The target was a secreted protein from Streptomyces.

Target sequence: MALLTASGLFALAAPADAHAAAGCSGRKVRTLPFSTGTLHVYRQGRYVCAVTLAENPGRERTMSASVQARGHRPVARKGKRTHRIGTPLVYAGHRCVRVAGEVGGGSTSSGWILC

Starting binder sequence: MIELLREFLERYAGSPDKAATAKEIFAFLAPRDKRLPKIMFDILQGYAIENGGSQEEEVALAEAFVAANPGADDEDDEDDYELSDELYREIRAQ

This is the structural model for those sequences.
């Protein structure tokens, strides 16, 4: 038996490590597809985080993601990426949020959600 | 008002313990004005993001704000966000 190592435990944790690379964790609560990618919205307690994923990863394109708690300044990240870009954790508490994502010439946005 | 917000931003930016500094700022503002803590939070959050603040710093900042403003989750005033954004740009343009 070649599986005496902690490999099994690491294999069970691997999906969480992949999510940490995007900067978002917690429960995915919305998915907003658009022509060039998909915007995923995560909730972790009173915090919200959004990740924009490119449909055809590998080519460098301008990408962005944003989360806005109602009444607050929106929090956004924008830059050239090949695969994804994510926001930091945004404190929303009980407030609605508005999200947006962009990959090259395509984009999506929400109205007020997660109220 | 801009001078006060700028002085607090500079104090936060130069602080070796940004979480503690944020707590002091919000403790000063919260009893004096109902809108300034939210405006200041948005300004500090914008600064942290633009200056490579870690996720740990951003969470600590948010928790300092909420601790000083326990009703913050229940208010819904979109006009305040525009003021925060306008003031942040003005302060950062210096």
């Amino acid at each position: 038996m070649a599986l005496l190592t902690a490999s099994g435990l690491f294999a069970l944790a691997a999906p969480a490590d992949a999510h940490a690379a995007a900067g978002c964790s917690g429960r995915k609560v919305r998915t907003l597809p658009f022509s060039t990618g998909t915007l995923h919205v995560y909730r972790q307690g009173r915090y919200v985080c959004a990740v924009t994923l490119a449909e055809n990863p590998g080519r460098e394109r301008t990408m962005s993601a944003s989360v806005q708690a109602r009444g607050h300044r929106p929090v956004a990240r924008k830059g050239k990426r090949t695969h994804r870009i994510g926001t930091p954790l945004v404190y929303a508490g009980h407030r609605c949020v508005r999200v947006a994502g962009e990959v090259g010439g395509g984009s999506t946005s929400s109205g007020w959600i997660l109220c | 008002m801009i001078e006060l917000l700028r002085e607090f931003l500079e104090r936060y930016a130069g602080s070796p313990d940004k979480a503690a500094t944020a707590k002091e700022i919000f403790a000063f503002l919260a009893p004096r004005d109902k809108r300034l803590p939210k405006i200041m939070f948005d300004i500090l959050q914008g600064y942290a993001i633009e200056n490579g603040g870690s996720q740990e710093e951003e969470v600590a900042l948010a928790e300092a704000f909420v601790a000083a403003n326990p009703g913050a989750d229940d208010e819904d005033d979109e006009d305040d966000y525009e003021l925060s954004d306008e003031l942040y740009r003005e302060i950062r343009a210096q």

All structures and changes in binding described here were predicted by a computational model, and none was observed experimentally.

The first trial made the replacement Q45Y in the binder's third helix, where Gln45 lay against Val75 on a target strand. Predicted affinity was far lower, and the starting design remained the baseline. The variant could not be placed reliably on the target, possibly because a rigid aromatic ring did not fit where the flexible glutamine had.

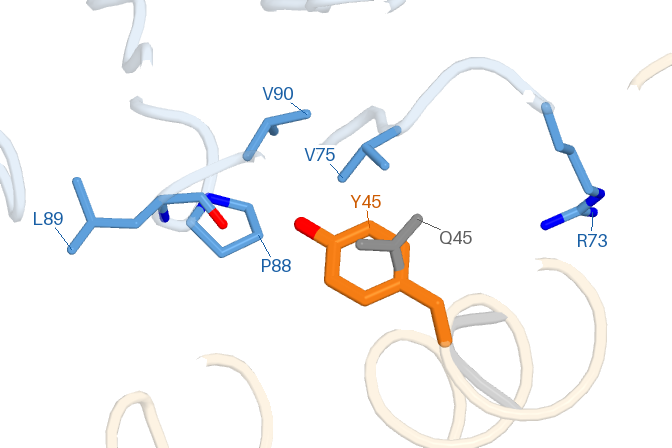
Q45Y laid onto the baseline pose, with the old side chain in gray, the new one in orange, and target Arg73, Val75, Pro88, Leu89 and Val90 in blue. Throughout, dashed lines are the polar contacts of just the one model drawn; only those that persist from model to model count as bonds in the text.

The second trial, D77R, altered a binder loop aspartate that only grazed target Gly71 and Arg95. It gave a much lower predicted affinity and was discarded. No dependable binding arrangement emerged, but repulsion between the new arginine and target Arg95 was a plausible cause.

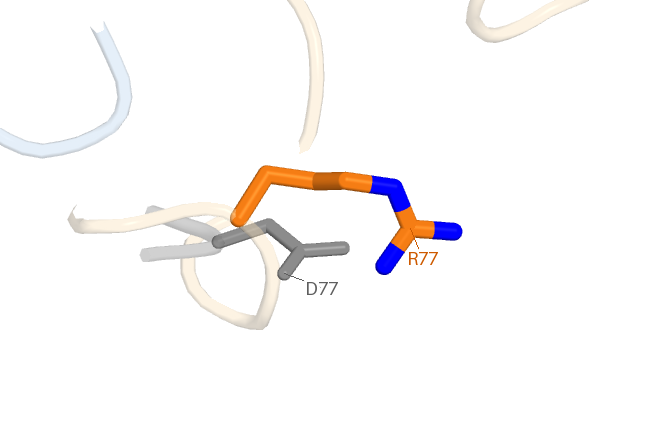
D77R laid onto the baseline pose, with no target residue near enough to be drawn.

The third trial paired D42G with E78Y. The binder's Asp42, in the third helix, lay against target His72 and Arg73, hydrogen bonding to the histidine and to the arginine's backbone. Its loop residue Glu78 formed a salt bridge with target Arg70 and both packed against and hydrogen bonded to target Trp112. Predicted affinity was far lower, and neither replacement was kept. The pose was uncertain, and the loss of either residue's polar contacts could have been responsible.

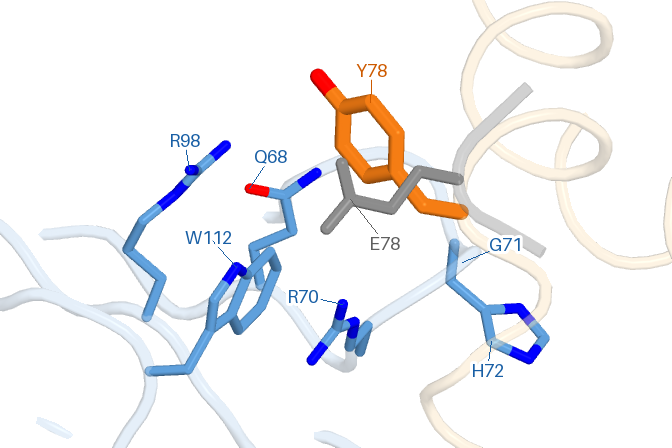
E78Y laid onto the baseline pose, among target residues including Arg70 and Trp112.

In the fourth trial, S84A and D85E changed the binder's fifth helix. Ser84 had no persistent target contact, while Asp85 rested on target Arg73 and formed a salt bridge with it. Predicted affinity was higher, and this variant became the baseline. Ala84 likewise had no steady partner and Glu85 made the same contacts as the aspartate, so the contacts did not explain the gain. Both new residues generally suit helices better, which may have helped.

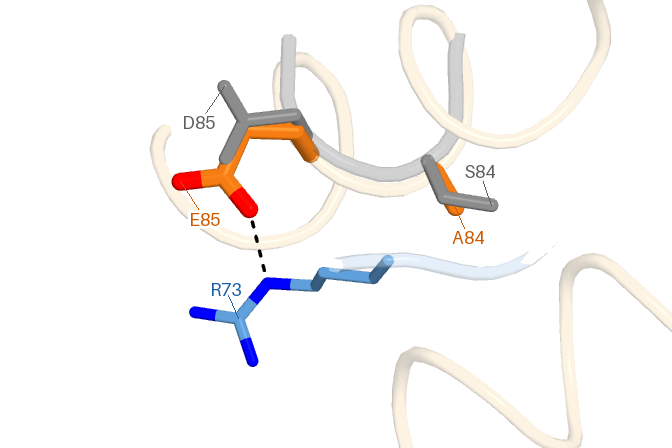
S84A and D85E, shown with target Arg73.

The fifth trial combined G53A, at a binder loop position without lasting target contact, with F65Y, where a fourth-helix phenylalanine leaned on target His72. The pair had a higher predicted affinity and was carried forward. Tyr65 still met His72 and Ala53 gained no partner, leaving both the cause and the responsible replacement unclear.

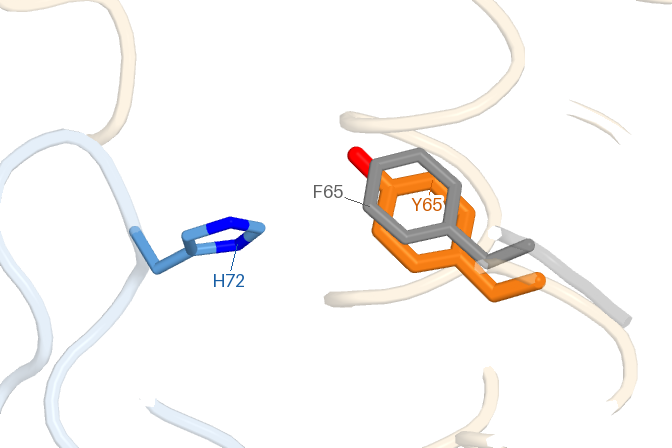
F65Y beside target His72.

G46K and E85Y made up the sixth trial. The binder's Gly46, in the third helix, only brushed target Arg73, the salt-bridge partner of its Glu85. Predicted affinity was much lower, so the baseline stood. The complex could not be modelled with confidence. Removing an acid and adding a positive charge near the same arginine probably spoiled the charge match, although added bulk could also have mattered.

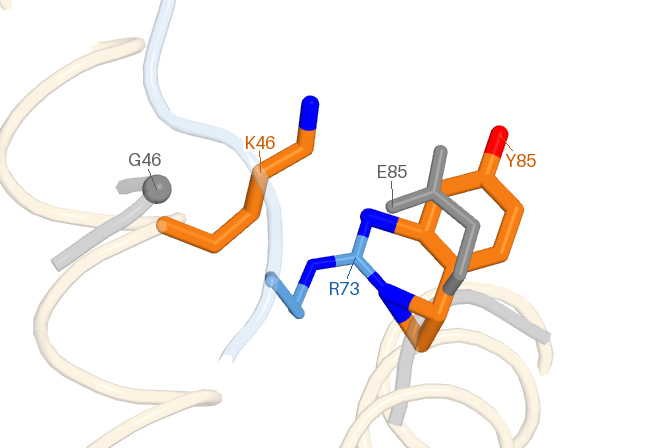
G46K and E85Y, shown with target Arg73.

The seventh trial introduced K38Y and E63W. In the binder, third-helix Lys38 hydrogen bonded to the backbone of target Gly71 and lay against His72, while fourth-helix Glu63 hydrogen bonded to target Tyr47. The variant was rejected with a far lower predicted affinity. Its placement was unresolved, and large rings may have been poor substitutes for one or both of these flexible, polar side chains.

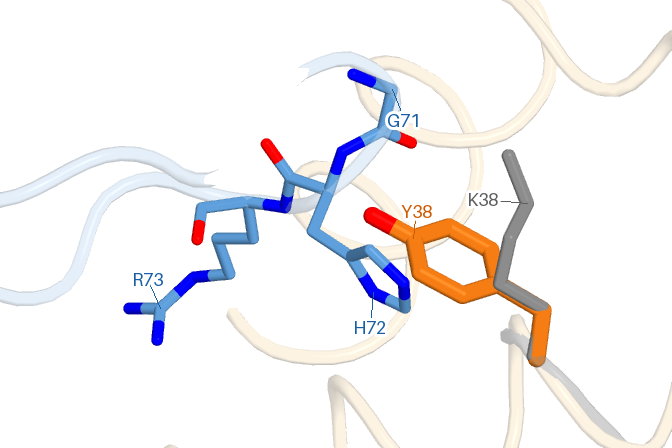
K38Y laid onto the baseline pose, with target Gly71, His72 and Arg73.

The eighth trial made the single replacement E58L in the binder's fourth helix, where Glu58 sat against target Pro88. Predicted affinity was far higher, and Leu58 joined the baseline. The leucine kept that contact, and a hydrocarbon side chain probably suited the nonpolar proline ring better than a charged one. Elsewhere, binder Lys38 gained packing against target Gly71, as did binder Phe41 against target Tyr91, and binder Gln55 formed a hydrogen bond to the backbone of target Leu89. In exchange, binder Ile49, Tyr65 and Ala72 lost their contacts with target Pro88, His72 and Arg95, respectively.

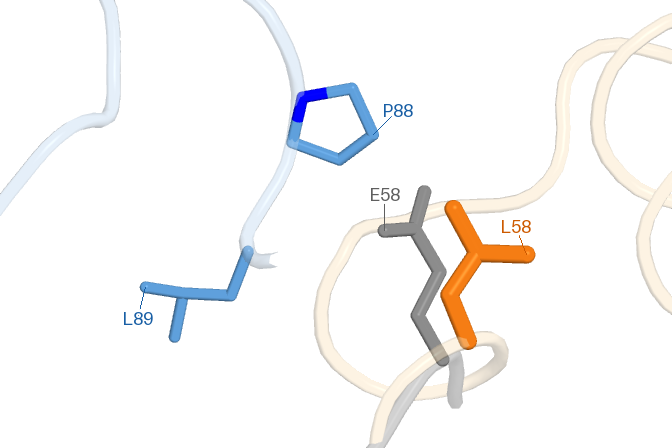
E58L beside target Pro88 and Leu89.

The ninth trial tested D73L in the binder's acidic loop. Asp73 formed a salt bridge with target Arg46, hydrogen bonded to target Tyr91, touched Gly93 and paired its backbone with that of His94. The replacement left predicted affinity much lower and was dropped. Leu73 made only a backbone hydrogen bond to target Arg95, and binder Glu63 also lost a salt bridge to Arg46. The aspartate seemed to anchor a polar network that leucine could not sustain.

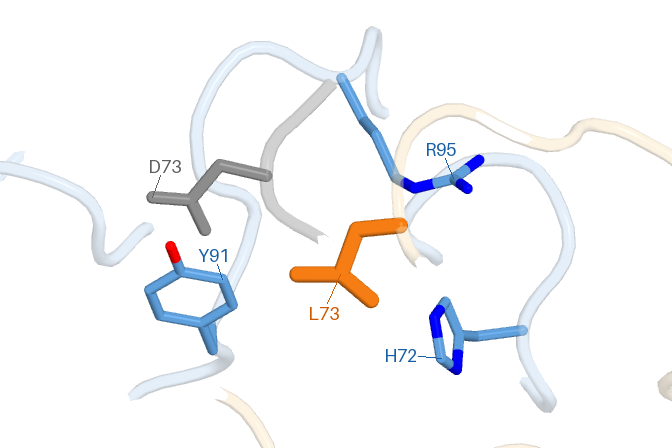
D73L with the baseline binder laid onto the new pose, near target His72, Tyr91 and Arg95.

In the tenth trial, L58I and V59G altered neighbors in the binder's fourth helix, where Leu58 touched target Pro88 and Val59 covered target Tyr47 and Leu89. Predicted affinity fell far below that of the baseline, which was retained. Ile58 still reached Pro88, but Gly59 scarcely met Tyr47, and binder Asp77 lost its backbone hydrogen bonds to target Gly71 and Arg95. Lost nonpolar packing and a more flexible helix were likely causes, though isoleucine may have contributed.

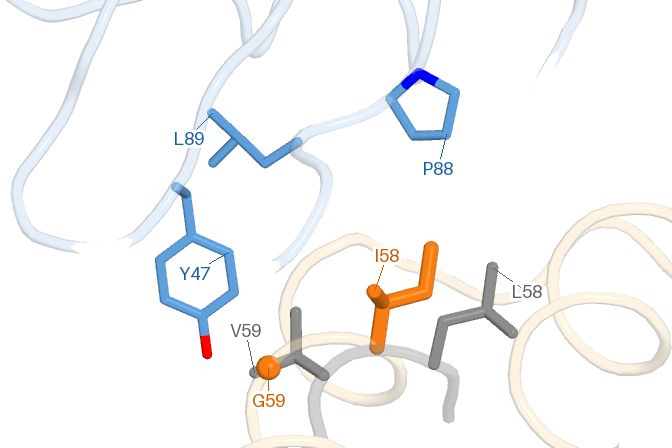
L58I and V59G with target Tyr47, Pro88 and Leu89.

The eleventh trial was D77N. In the current baseline, binder Asp77 formed a salt bridge with target Arg95 and used its backbone to hydrogen bond to target Gly71 and Arg95. Predicted affinity was lower, and the aspartate stayed. Asn77 had only marginal contact with Gly71. Because asparagine is similar in size but neutral, the result pointed to a need for negative charge, consistent with the larger penalty for arginine earlier.

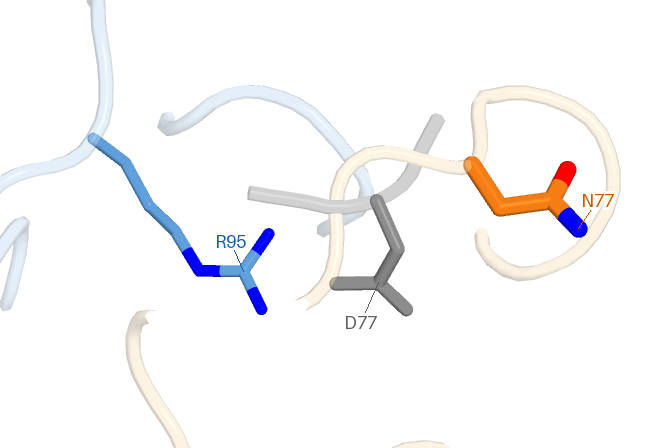
D77N beside target Arg95.

The twelfth trial joined E63L to Y81N. Binder Glu63 now formed a salt bridge with target Arg46 alongside its hydrogen bond to Tyr47. Binder Tyr81, in the fifth helix, lay along the target loop from Gly71 to Pro74, with a backbone hydrogen bond to Gly71. A far lower predicted affinity ruled the pair out. Leu63 hardly reached Tyr47, and Asn81 touched only Gly71. The lost charge pairing, the lost aromatic surface or both could have accounted for this.

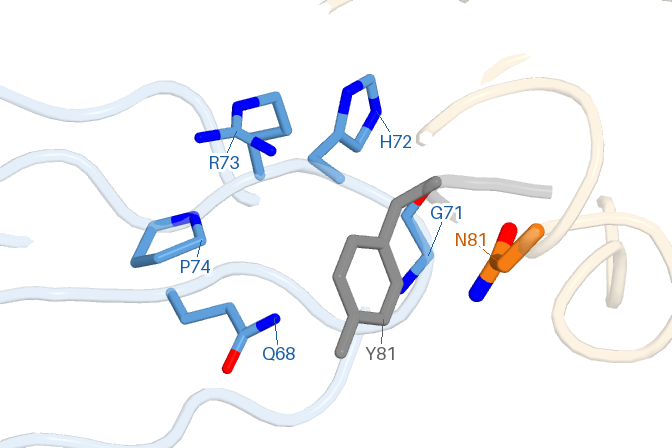
Y81N with target Gln68 and the loop from Gly71 to Pro74.

The thirteenth trial combined K38G, at the binder lysine that engaged target Gly71 and His72, with E63K, at the glutamate facing target Arg46 and Tyr47. Predicted affinity was again much lower, and the baseline was unchanged. Gly38 and Lys63 merely skimmed His72 and Tyr47, respectively. Glycine had no side chain to donate a hydrogen bond, and the new lysine may have been repelled by Arg46.

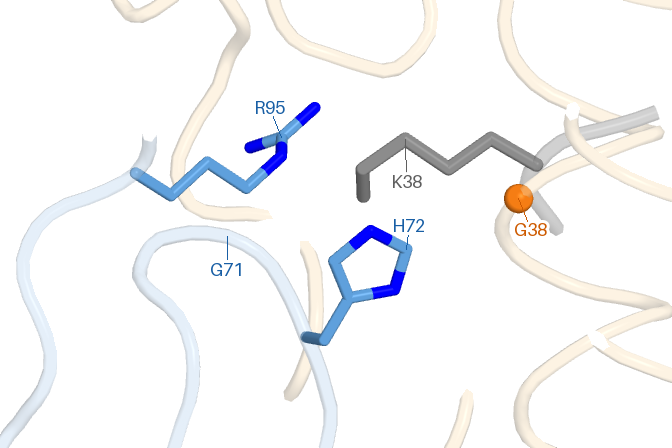
K38G with target Gly71, His72 and Arg95.

F41Q and E85I came together in the fourteenth trial. Binder Phe41, in the third helix, packed against target His72 and Tyr91, and binder Glu85 paired with target Arg73. The variant had a far lower predicted affinity and was set aside. No trustworthy pose was obtained, so losses of aromatic packing and of the salt bridge remained only candidate explanations.

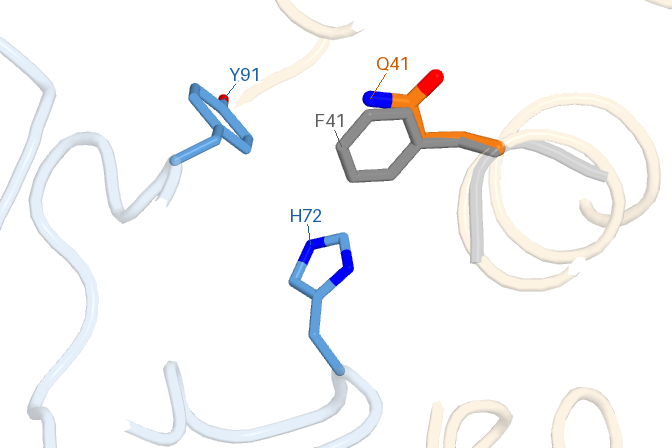
F41Q laid onto the baseline pose, with target His72 and Tyr91.

The fifteenth trial introduced V59E and E63A, where binder Val59 contacted target Tyr47 and Leu89, and binder Glu63 engaged target Arg46 and Tyr47. With predicted affinity much lower, neither was adopted. Glu59 kept Tyr47 but lost Leu89, and Ala63 had no stable contact. An acid at position 59 apparently could not stand in for the one at 63, and may itself have suited that nonpolar patch poorly.

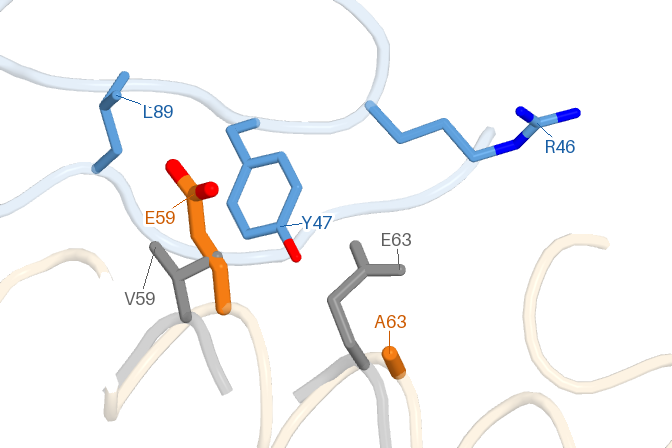
V59E and E63A with target Arg46, Tyr47 and Leu89.

The sixteenth trial, D76Y, replaced a binder loop aspartate that formed a salt bridge with target Arg70 and rested on Arg95. Predicted affinity came out lower, and the replacement was not kept. Tyr76 found no consistent partner, suggesting that a small acid served better near these arginines than a neutral ring.

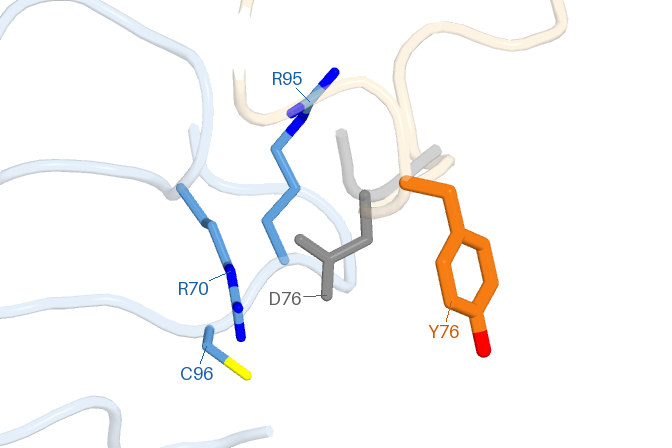
D76Y with target Arg70, Arg95 and Cys96.

The best design overall carried G53A, E58L, F65Y, S84A and D85E. Its predicted affinity was far higher than that of the starting design, and its interface was modelled with confidence.

Final binder sequence: MIELLREFLERYAGSPDKAATAKEIFAFLAPRDKRLPKIMFDILQGYAIENGASQEELVALAEAYVAANPGADDEDDEDDYELAEELYREIRAQ

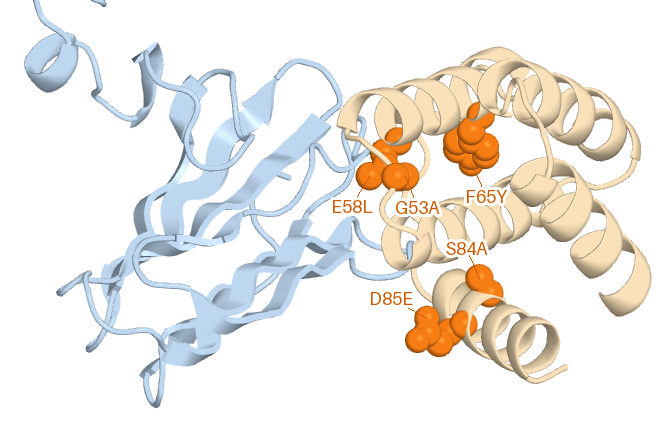
The whole final complex, with the target in pale blue, the binder in pale orange and the side chains that differ from the start as orange spheres.

Taken together, the predictions favored acidic binder residues opposite the target's loop arginines. Single replacements supported Asp73 facing Arg46, Asp76 facing Arg70 and Asp77 facing Arg95. Binder Glu63 near target Arg46, and binder Asp42 and Glu85 near target Arg73, fitted the same pattern, although these were only changed in pairs.

The predictions also favored nonpolar side chains against target Tyr47, Pro88 and Leu89, most clearly leucine at binder position 58 and probably valine at 59. Beside target Val75, glutamine was preferred to tyrosine at binder position 45. Around the target loop from Gly71 to Pro74, paired replacements suggested keeping the binder's hydrogen-bond donor Lys38 and its aromatic Phe41 and Tyr81. The modelled results argued against neutralizing or reversing the acids that faced arginines, substituting bulky rings for polar interface residues, and reducing contacting helix residues to glycine.